Interviewer: The target is an HTH gntR-type domain-containing protein from Prauserella.

Target sequence: MDHDGPDFVWEQVAADLRADIESGALAPGVRLPSESALASIYGVARGTIGRALLKLKEDGLVVTRFGRGTFVART

Starting minibinder: MSDFRERIFEKRREGLREEVDDEELVEMVEKMLSAMARERDRTSFGVYLRLMRRRSRQLRRELGDSEDARKVFGEMDQFFEDMERFMR

Computed backbone of the complex, before any changes:
């Protein structure tokens, strides 16, 4: 399924990160940049990053470890 | 070693502010580079670099080929090269 050309910016961010996770470019167990850092990298509001990460978490691609950050899920 | 990353960032920031007139573009790019330069976790540095390179390619497609855009991407490319050399 193609990613239905994202209508919202958070979908574009999620698609970018998903592609890297699924290809293995972001290895299982790696810590992602913070939401604040990702917002700066992507040039979007922090809430937009939060929405993208929530989608990835719902899809099982990342896990959040309280006080430690967000990590690519291990397979 | 964070000193070196900060010096690389400041050099690129100076170049951006000297050569690029679009202040909003400069501020956006400075935030991107600052976020990368401040990452202290060595294991996530490769992630930052990959994301920054992809974001730079996306911005190039979005901003076109104005003089300011060309100068910005030149500074970004030099920053990425310097950071990769540092991590080698």
């Amino acid at each position: 399924m193609d990613h239905d050309g994202p209508d919202f910016v958070w979908e574009q961010v999620a698609a970018d990160l998903r592609a890297d996770i699924e290809s293995g470019a972001l290895a299982p167990g790696v810590r992602l940049p913070s939401e604040s850092a990702l917002a700066s990298i992507y040039g979007v509001a922090r809430g937009t990053i939060g929405r993208a990460l929530l989608k990835l978490k719902e899809d099982g691609l990342v896990v959040t470890r309280f006080g430690r950050g967000t990590f690519v899920a291990r397979t | 070693m964070s000193d070196f990353r900060e010096r690389i960032f400041e050099k690129r920031r100076e170049g951006l502010r000297e050569e690029v007139d679009d202040e909003e573009l400069v501020e956006m790019v400075e935030k991107m580079l600052s976020a990368m330069a401040r990452e202290r976790d060595r294991t996530s540095f490769g992630v930052y670099l990959r994301l920054m390179r992809r974001r730079s390619r996306q911005l190039r497609r979005e901003l076109g080929d104005s003089e300011d855009a060309r100068k910005v991407f030149g500074e970004m490319d030099q920053f990425f090269e310097d950071m990769e050399r540092f991590m080698r």

All structures and binding changes here are computed predictions, not measurements.

The first mutant is R50K/R54H, in binder helix 3. R50 lies against target D20 and A25 and forms a salt bridge with D20, while R54 pairs with target D16 and D20. Are these edits predicted to be beneficial?

Designer: No, detrimental, so the starting design remains the parent. The mutant has no reliable bound structure. Weaker pairing with the target's aspartates is a plausible cause, but this mutant alone cannot separate the edits.

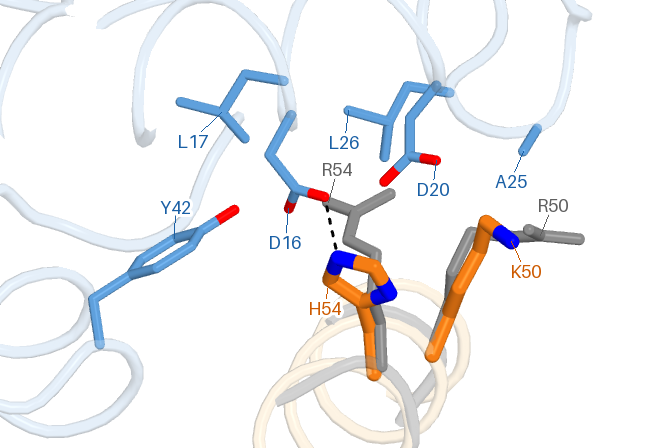
R50K/R54H near target D16, D20 and A25, with old side chains gray, new ones orange and target residues blue. The close-ups each come from a single predicted structure, whose polar contacts are dashed; some don't hold up in repeat predictions, and the text doesn't count them.

Interviewer: Take R54H alone. Besides its salt bridges, R54 hydrogen-bonds to the backbone of target D16. Is this a predicted improvement on the parent?

Designer: No, a step backward, again with no dependable placement. Histidine is shorter than arginine and mostly neutral, so it probably cannot supply the positive charge that suits target D16 and D20.

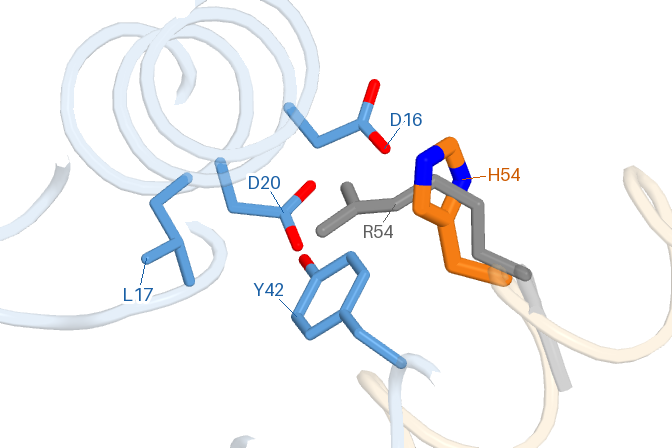
R54H beside target D16, D20 and Y42.

Interviewer: R50H replaces the arginine that touches target D20 and A25. Is this mutant expected to bind more strongly?

Designer: Yes, it is predicted to be stronger, and it becomes the parent. H50 rests against target D20 and hydrogen-bonds to it. The old salt bridge and A25 contact disappear, as does the bridge from binder E39 to target R31. A compact polar ring may fit this spot better than a long charged chain.

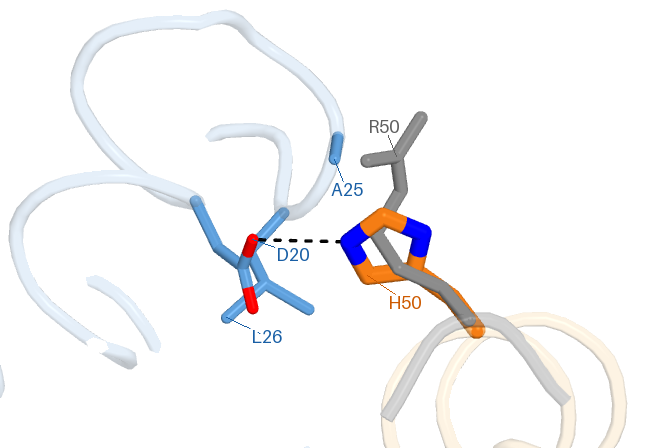
R50H with target D20, A25 and L26.

Interviewer: In A35Q/V47F, binder A35 on helix 2 only grazes target S40, while V47 on helix 3 sits against target L26, V30 and P33. Do the edits disrupt the modelled association?

Designer: Yes, they disrupt it. Q35 meets target A37 and S40, and F47 touches target L17, D20, L26 and P33. Binder L51 trades target P33 for I41, H50 loses its packing on target D20, and R54 loses its backbone hydrogen bond. The bulky phenyl ring may displace its neighbours, though Q35 could share the blame.

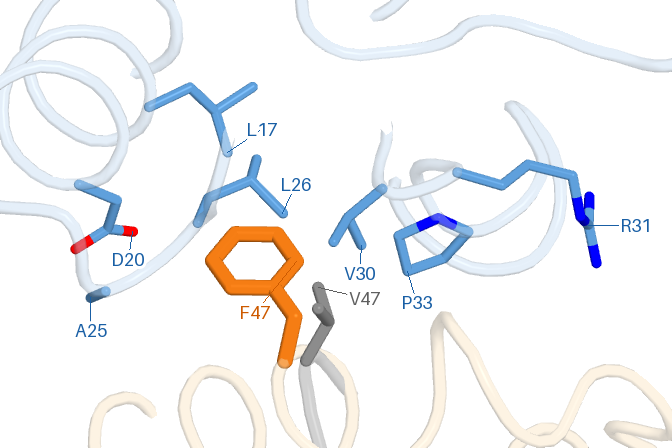
V47F among target L17, D20, L26, V30 and P33.

Interviewer: V47I/R54Y changes that same valine on the hydrophobic patch, plus the arginine paired with target D16 and D20. Do the predictions count this as beneficial?

Designer: No, as severely detrimental, and no trustworthy complex emerges. Tyrosine removes the positive charge, as histidine largely does, which likely contributes. The effect of isoleucine itself remains unknown.

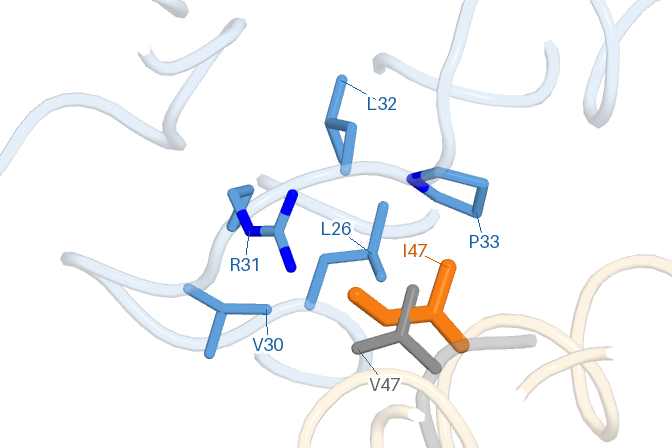
V47I beside target L26, V30 and P33.

Interviewer: Binder R55, on helix 3, lies against target I41 and Y42. Is R55L predicted to improve on the parent?

Designer: No, it is a large step backward, with the binder's position left uncertain. Although those target side chains are largely hydrophobic, leucine is a poor substitute. Arginine's reach or its polar tip probably matters here.

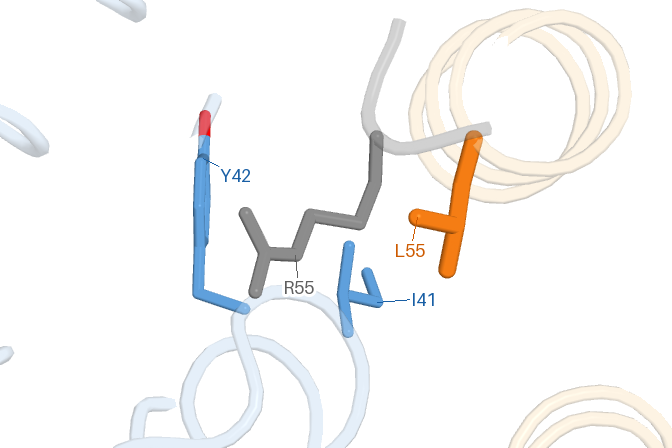
R55L next to target I41 and Y42.

Interviewer: H50N replaces the histidine that packs against and hydrogen-bonds to target D20. Is the computed binding stronger?

Designer: No, it is predicted to be far weaker, and there is no reliable structure to inspect. Asparagine can also donate hydrogen bonds, so that ability seems insufficient. The ring's shape and reach may be what suit this site.

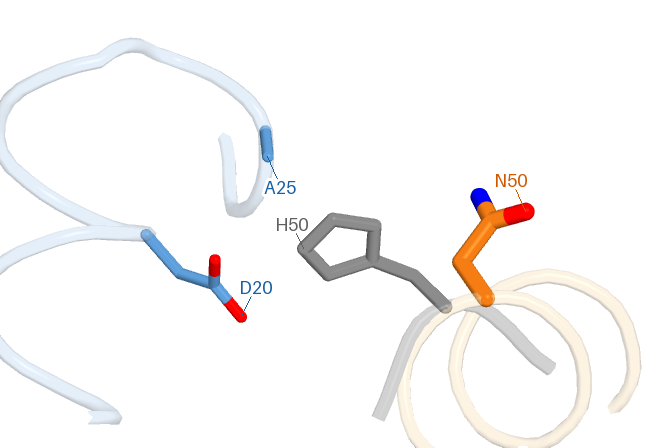
H50N near target D20 and A25.

Interviewer: Further along helix 3, Q58 hydrogen-bonds to target D16. Is Q58E expected to disrupt association?

Designer: Yes, the modelled association suffers. E58 puts a negative charge close to target D16, while binder R54 gains packing there. Glutamate has nearly the shape of glutamine, so the likely cause is exchanging a hydrogen-bond donor for a repelling carboxylate.

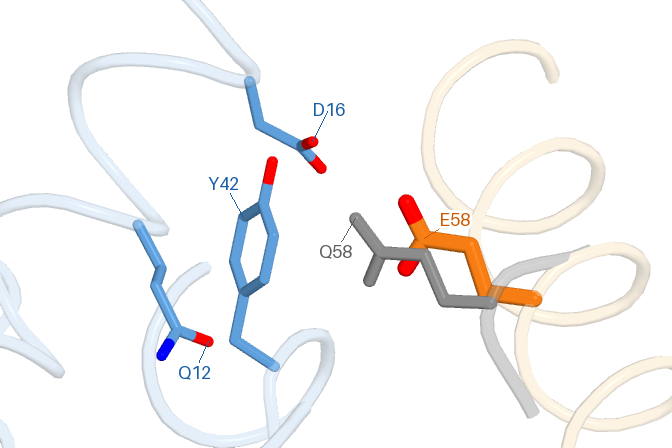
Q58E with target Q12, D16 and Y42.

Interviewer: In T43S/G74D, T43 on helix 3 hydrogen-bonds to target R31, and G74 on helix 4 has no stable contact with the target. Is the pair predicted to help?

Designer: Yes, it is beneficial, and this mutant becomes the parent. S43 keeps the hydrogen bond, and D74 finds no regular partner on the target. Binder L51 gains packing against target L17 and I41, while R54 loses its bond to the backbone of target D16. The helix may seat better, but neither edit can be credited separately.

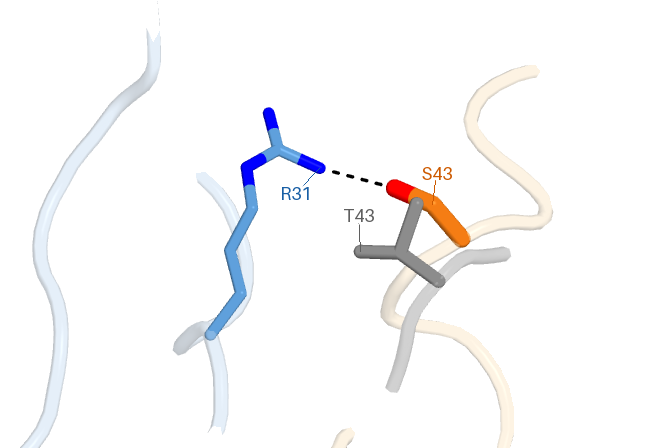
T43S beside target R31.

Interviewer: R38G/S43E changes R38 on helix 2, which has no lasting target contact, and the serine bonded to target R31. Is it a predicted improvement?

Designer: No, a step backward. Neither new residue engages the target consistently, so the hydrogen bond is lost and E43 forms no salt bridge in return. That loss may explain the result, or glycine may loosen helix 2.

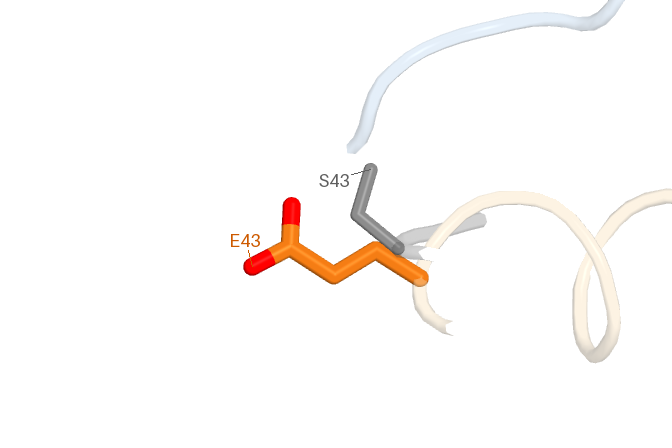
S43E, with the old binder laid onto the new pose and no target residue close enough to draw.

Interviewer: In K31N/M52L, binder K31 on helix 2 makes no persistent target contact, and M52 on helix 3 rests on target I41. Is stronger binding predicted?

Designer: Yes, and both edits are carried forward. N31 brushes target S40, and L52 stays on I41. Binder A35 now packs against target A37, E39 regains its bridge to target R31, and R54 packs against target D16, though L51 leaves target L17. Leucine may offer a less flexible hydrophobic surface than methionine, but its contribution is not isolated.

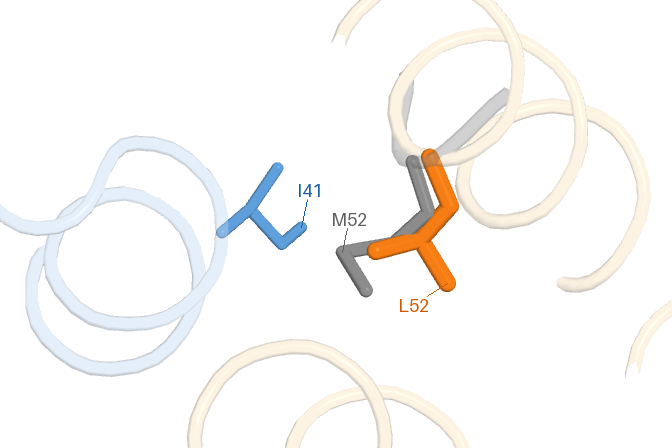
M52L against target I41.

Interviewer: Binder M32, on helix 2, also touches target I41. Does M32S disrupt the predicted association?

Designer: Yes, severely, leaving no convincing bound arrangement. Serine is small and polar, so it probably takes away part of the hydrophobic cover that the binder puts around target I41.

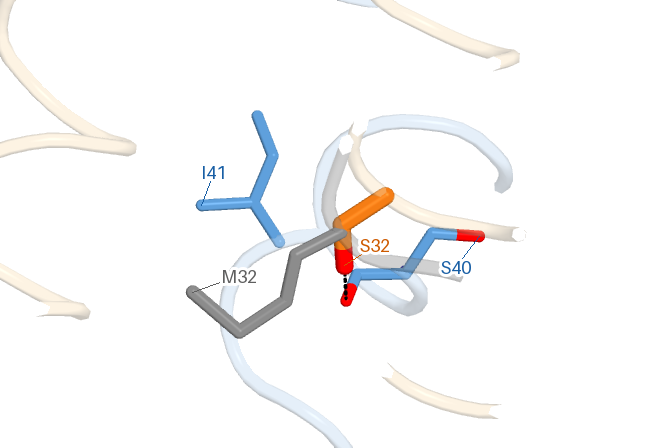
M32S near target S40 and I41.

Interviewer: S44, early in helix 3, only skims target R31. Can S44L be expected to benefit binding?

Designer: Yes, it is predicted to be beneficial and joins the parent. L44 packs against target R31. Arginine has a hydrocarbon stretch below its charged tip, and leucine plausibly covers surface there that serine cannot.

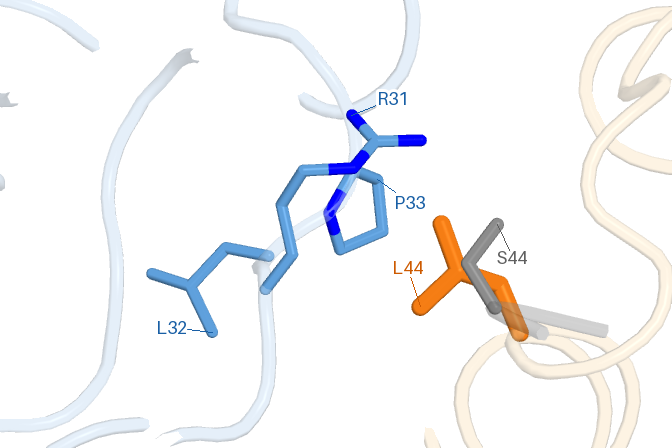
S44L with target R31, L32 and P33.

Interviewer: E24R reverses a charge on helix 2, at a position with no steady target partner. Is it predicted to improve on the parent?

Designer: No, they are roughly equal, and the parent stays. R24 also lacks a partner, which probably explains the indifference. Binder H50 picks up contact with target A25 without evident benefit.

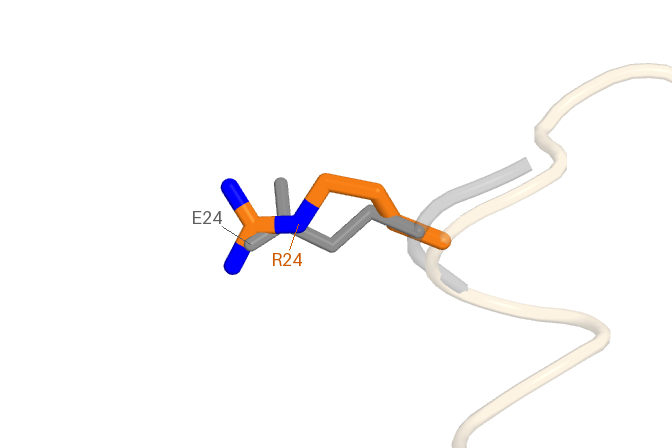
E24R, with no target residue near enough to draw.

Interviewer: Consider R55L/F80L. In this parent, R55 packs against target I41 and Y42 and hydrogen-bonds to their backbone, while F80 on helix 4 has no regular target contact. Is the modelled binding stronger?

Designer: No, it is predicted to be weaker. L55 keeps the packing but lacks the hydrogen bonds, and L80 stays off the interface. Binder A35 and Y48 lose target A37, and E39 loses its bridge to target R31. Together with R55L alone, this suggests that arginine's polar tip matters, although F80L may contribute.

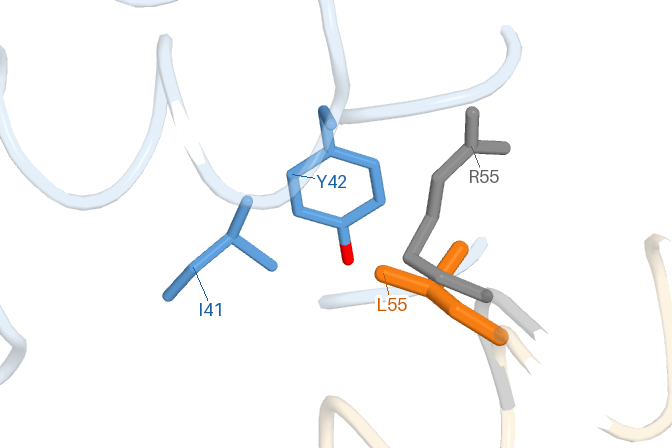
R55L alongside target I41 and Y42.

Interviewer: R7, on helix 1, makes no sustained contact with the target. Does R7E disrupt the computed association?

Designer: No, it is essentially unaffected, and the edit is not kept. E7 does not engage the target either. Binder H50 gains target A25 and E39 loses its bridge to target R31, which suggests that this bridge is dispensable.

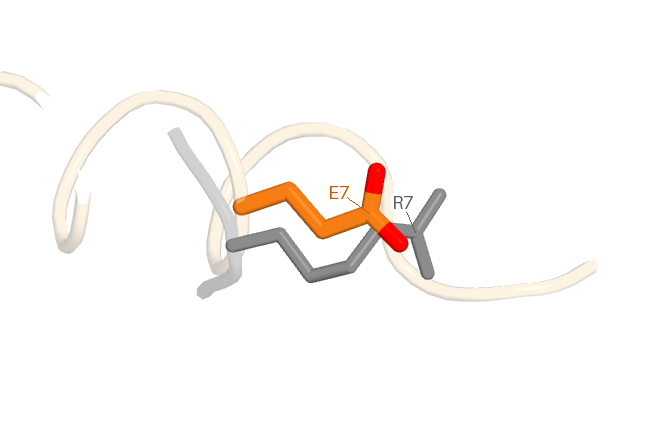
R7E, with no target residue within drawing range.

Interviewer: In E39D/R54K, loop residue E39 pairs with target R31. R54 packs against target D16, bridges to D16 and D20, and hydrogen-bonds to Y42. Are the edits predicted to be beneficial?

Designer: No, inconsequential, so the parent stands. D39 scarcely reaches target R31. K54 keeps the packing and salt bridges, and bonds to the backbone of target D16 instead of to Y42. Binder H50 again gains target A25. Set beside histidine and tyrosine, lysine suggests that positive charge is the main requirement at position 54.

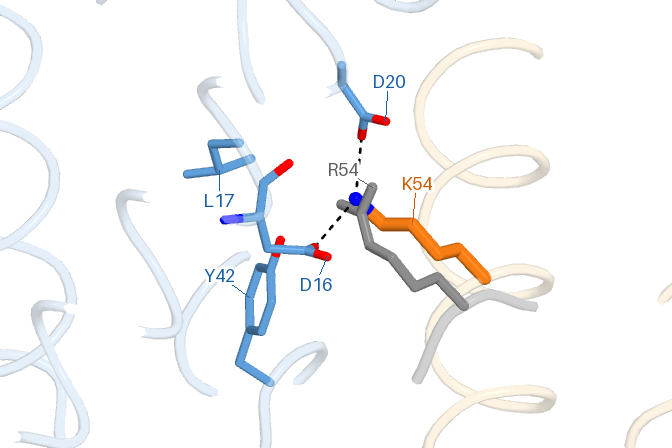
R54K near target D16, D20 and Y42.

Interviewer: L51I/Q58E alters the helix 3 leucine lying on target P33 and I41, and the glutamine bonded to target D16. Is this a predicted improvement?

Designer: No, a step backward. I51 keeps target P33 but loses I41, and E58 again brings like charges together at target D16. Binder A35 gains target I41 and H50 gains target A25, without making up the difference. Since Q58E is unfavorable alone, any cost from isoleucine's different branching is uncertain.

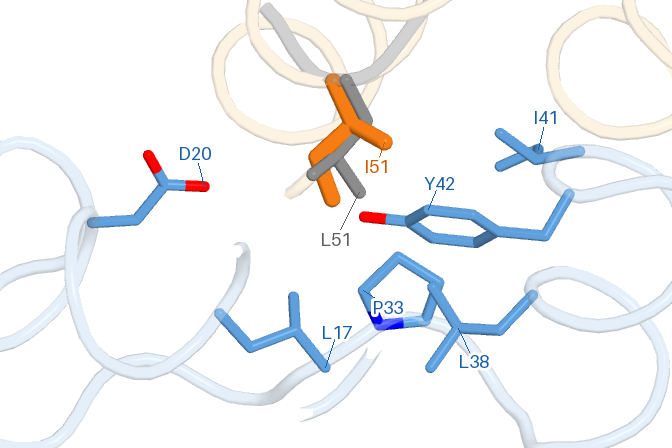
L51I among target L17, P33 and I41.

Interviewer: Binder A35 now sits against target A37. Is A35S expected to be a stronger binder?

Designer: No, it is predicted to bind about as well, and is not kept. S35 holds the same contact, probably because serine is nearly as small as alanine.

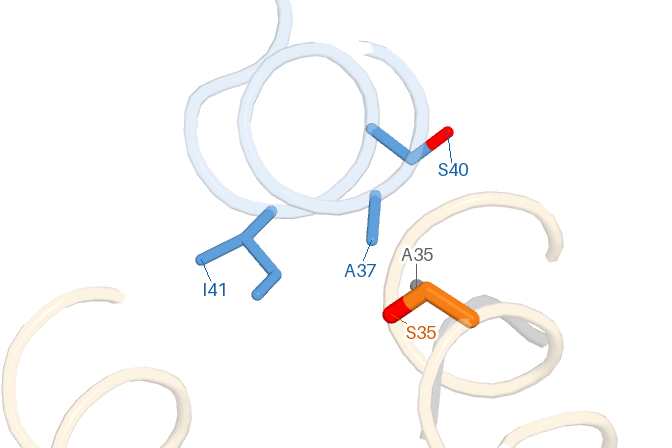
A35S beside target A37, S40 and I41.

Interviewer: Which design comes out best overall?

Designer: The one carrying K31N/T43S/S44L/R50H/M52L/G74D. It is predicted to bind far better than the starting design, with a confidently modelled interface.

Its sequence: MSDFRERIFEKRREGLREEVDDEELVEMVENMLSAMARERDRSLFGVYLHLLRRRSRQLRRELGDSEDARKVFDEMDQFFEDMERFMR

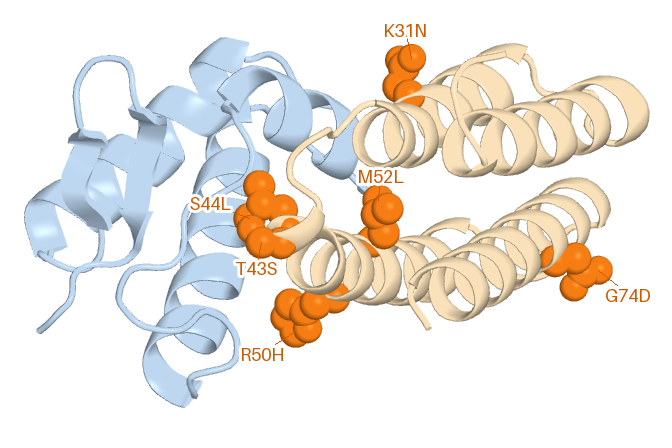
The whole final complex, with the target pale blue, the binder pale orange and side chains that differ from the start as orange spheres.

Interviewer: What does this target want from a binder?

Designer: The predictions favor an interface carried by helix 3 and supported by helix 2. At its hydrophobic centre, binder V47, Y48 and L51 cover target L26, P33, A37 and I41, with binder M32 and L52 also closing around I41. Small side chains suit binder position 35.

Facing target D16 and D20, they favor histidine at binder position 50, a positive side chain at 54 and neutral glutamine at 58. Arginine at 55 both packs against target I41 and Y42 and bonds to their backbone. Near target R31, they favor leucine at 44 and a small hydroxyl side chain at 43. Binder E39 and D41 supply salt bridges there, though the one from E39 appears optional.

The predictions argue against serine at 32, asparagine at 50, losing the charge at 54, leucine at 55 and a negative charge at 58. Phenylalanine at 47 and glutamate at 43 are also suspect, although each appears only alongside another edit. Charge reversals away from the interface, at 7 and 24, make little predicted difference.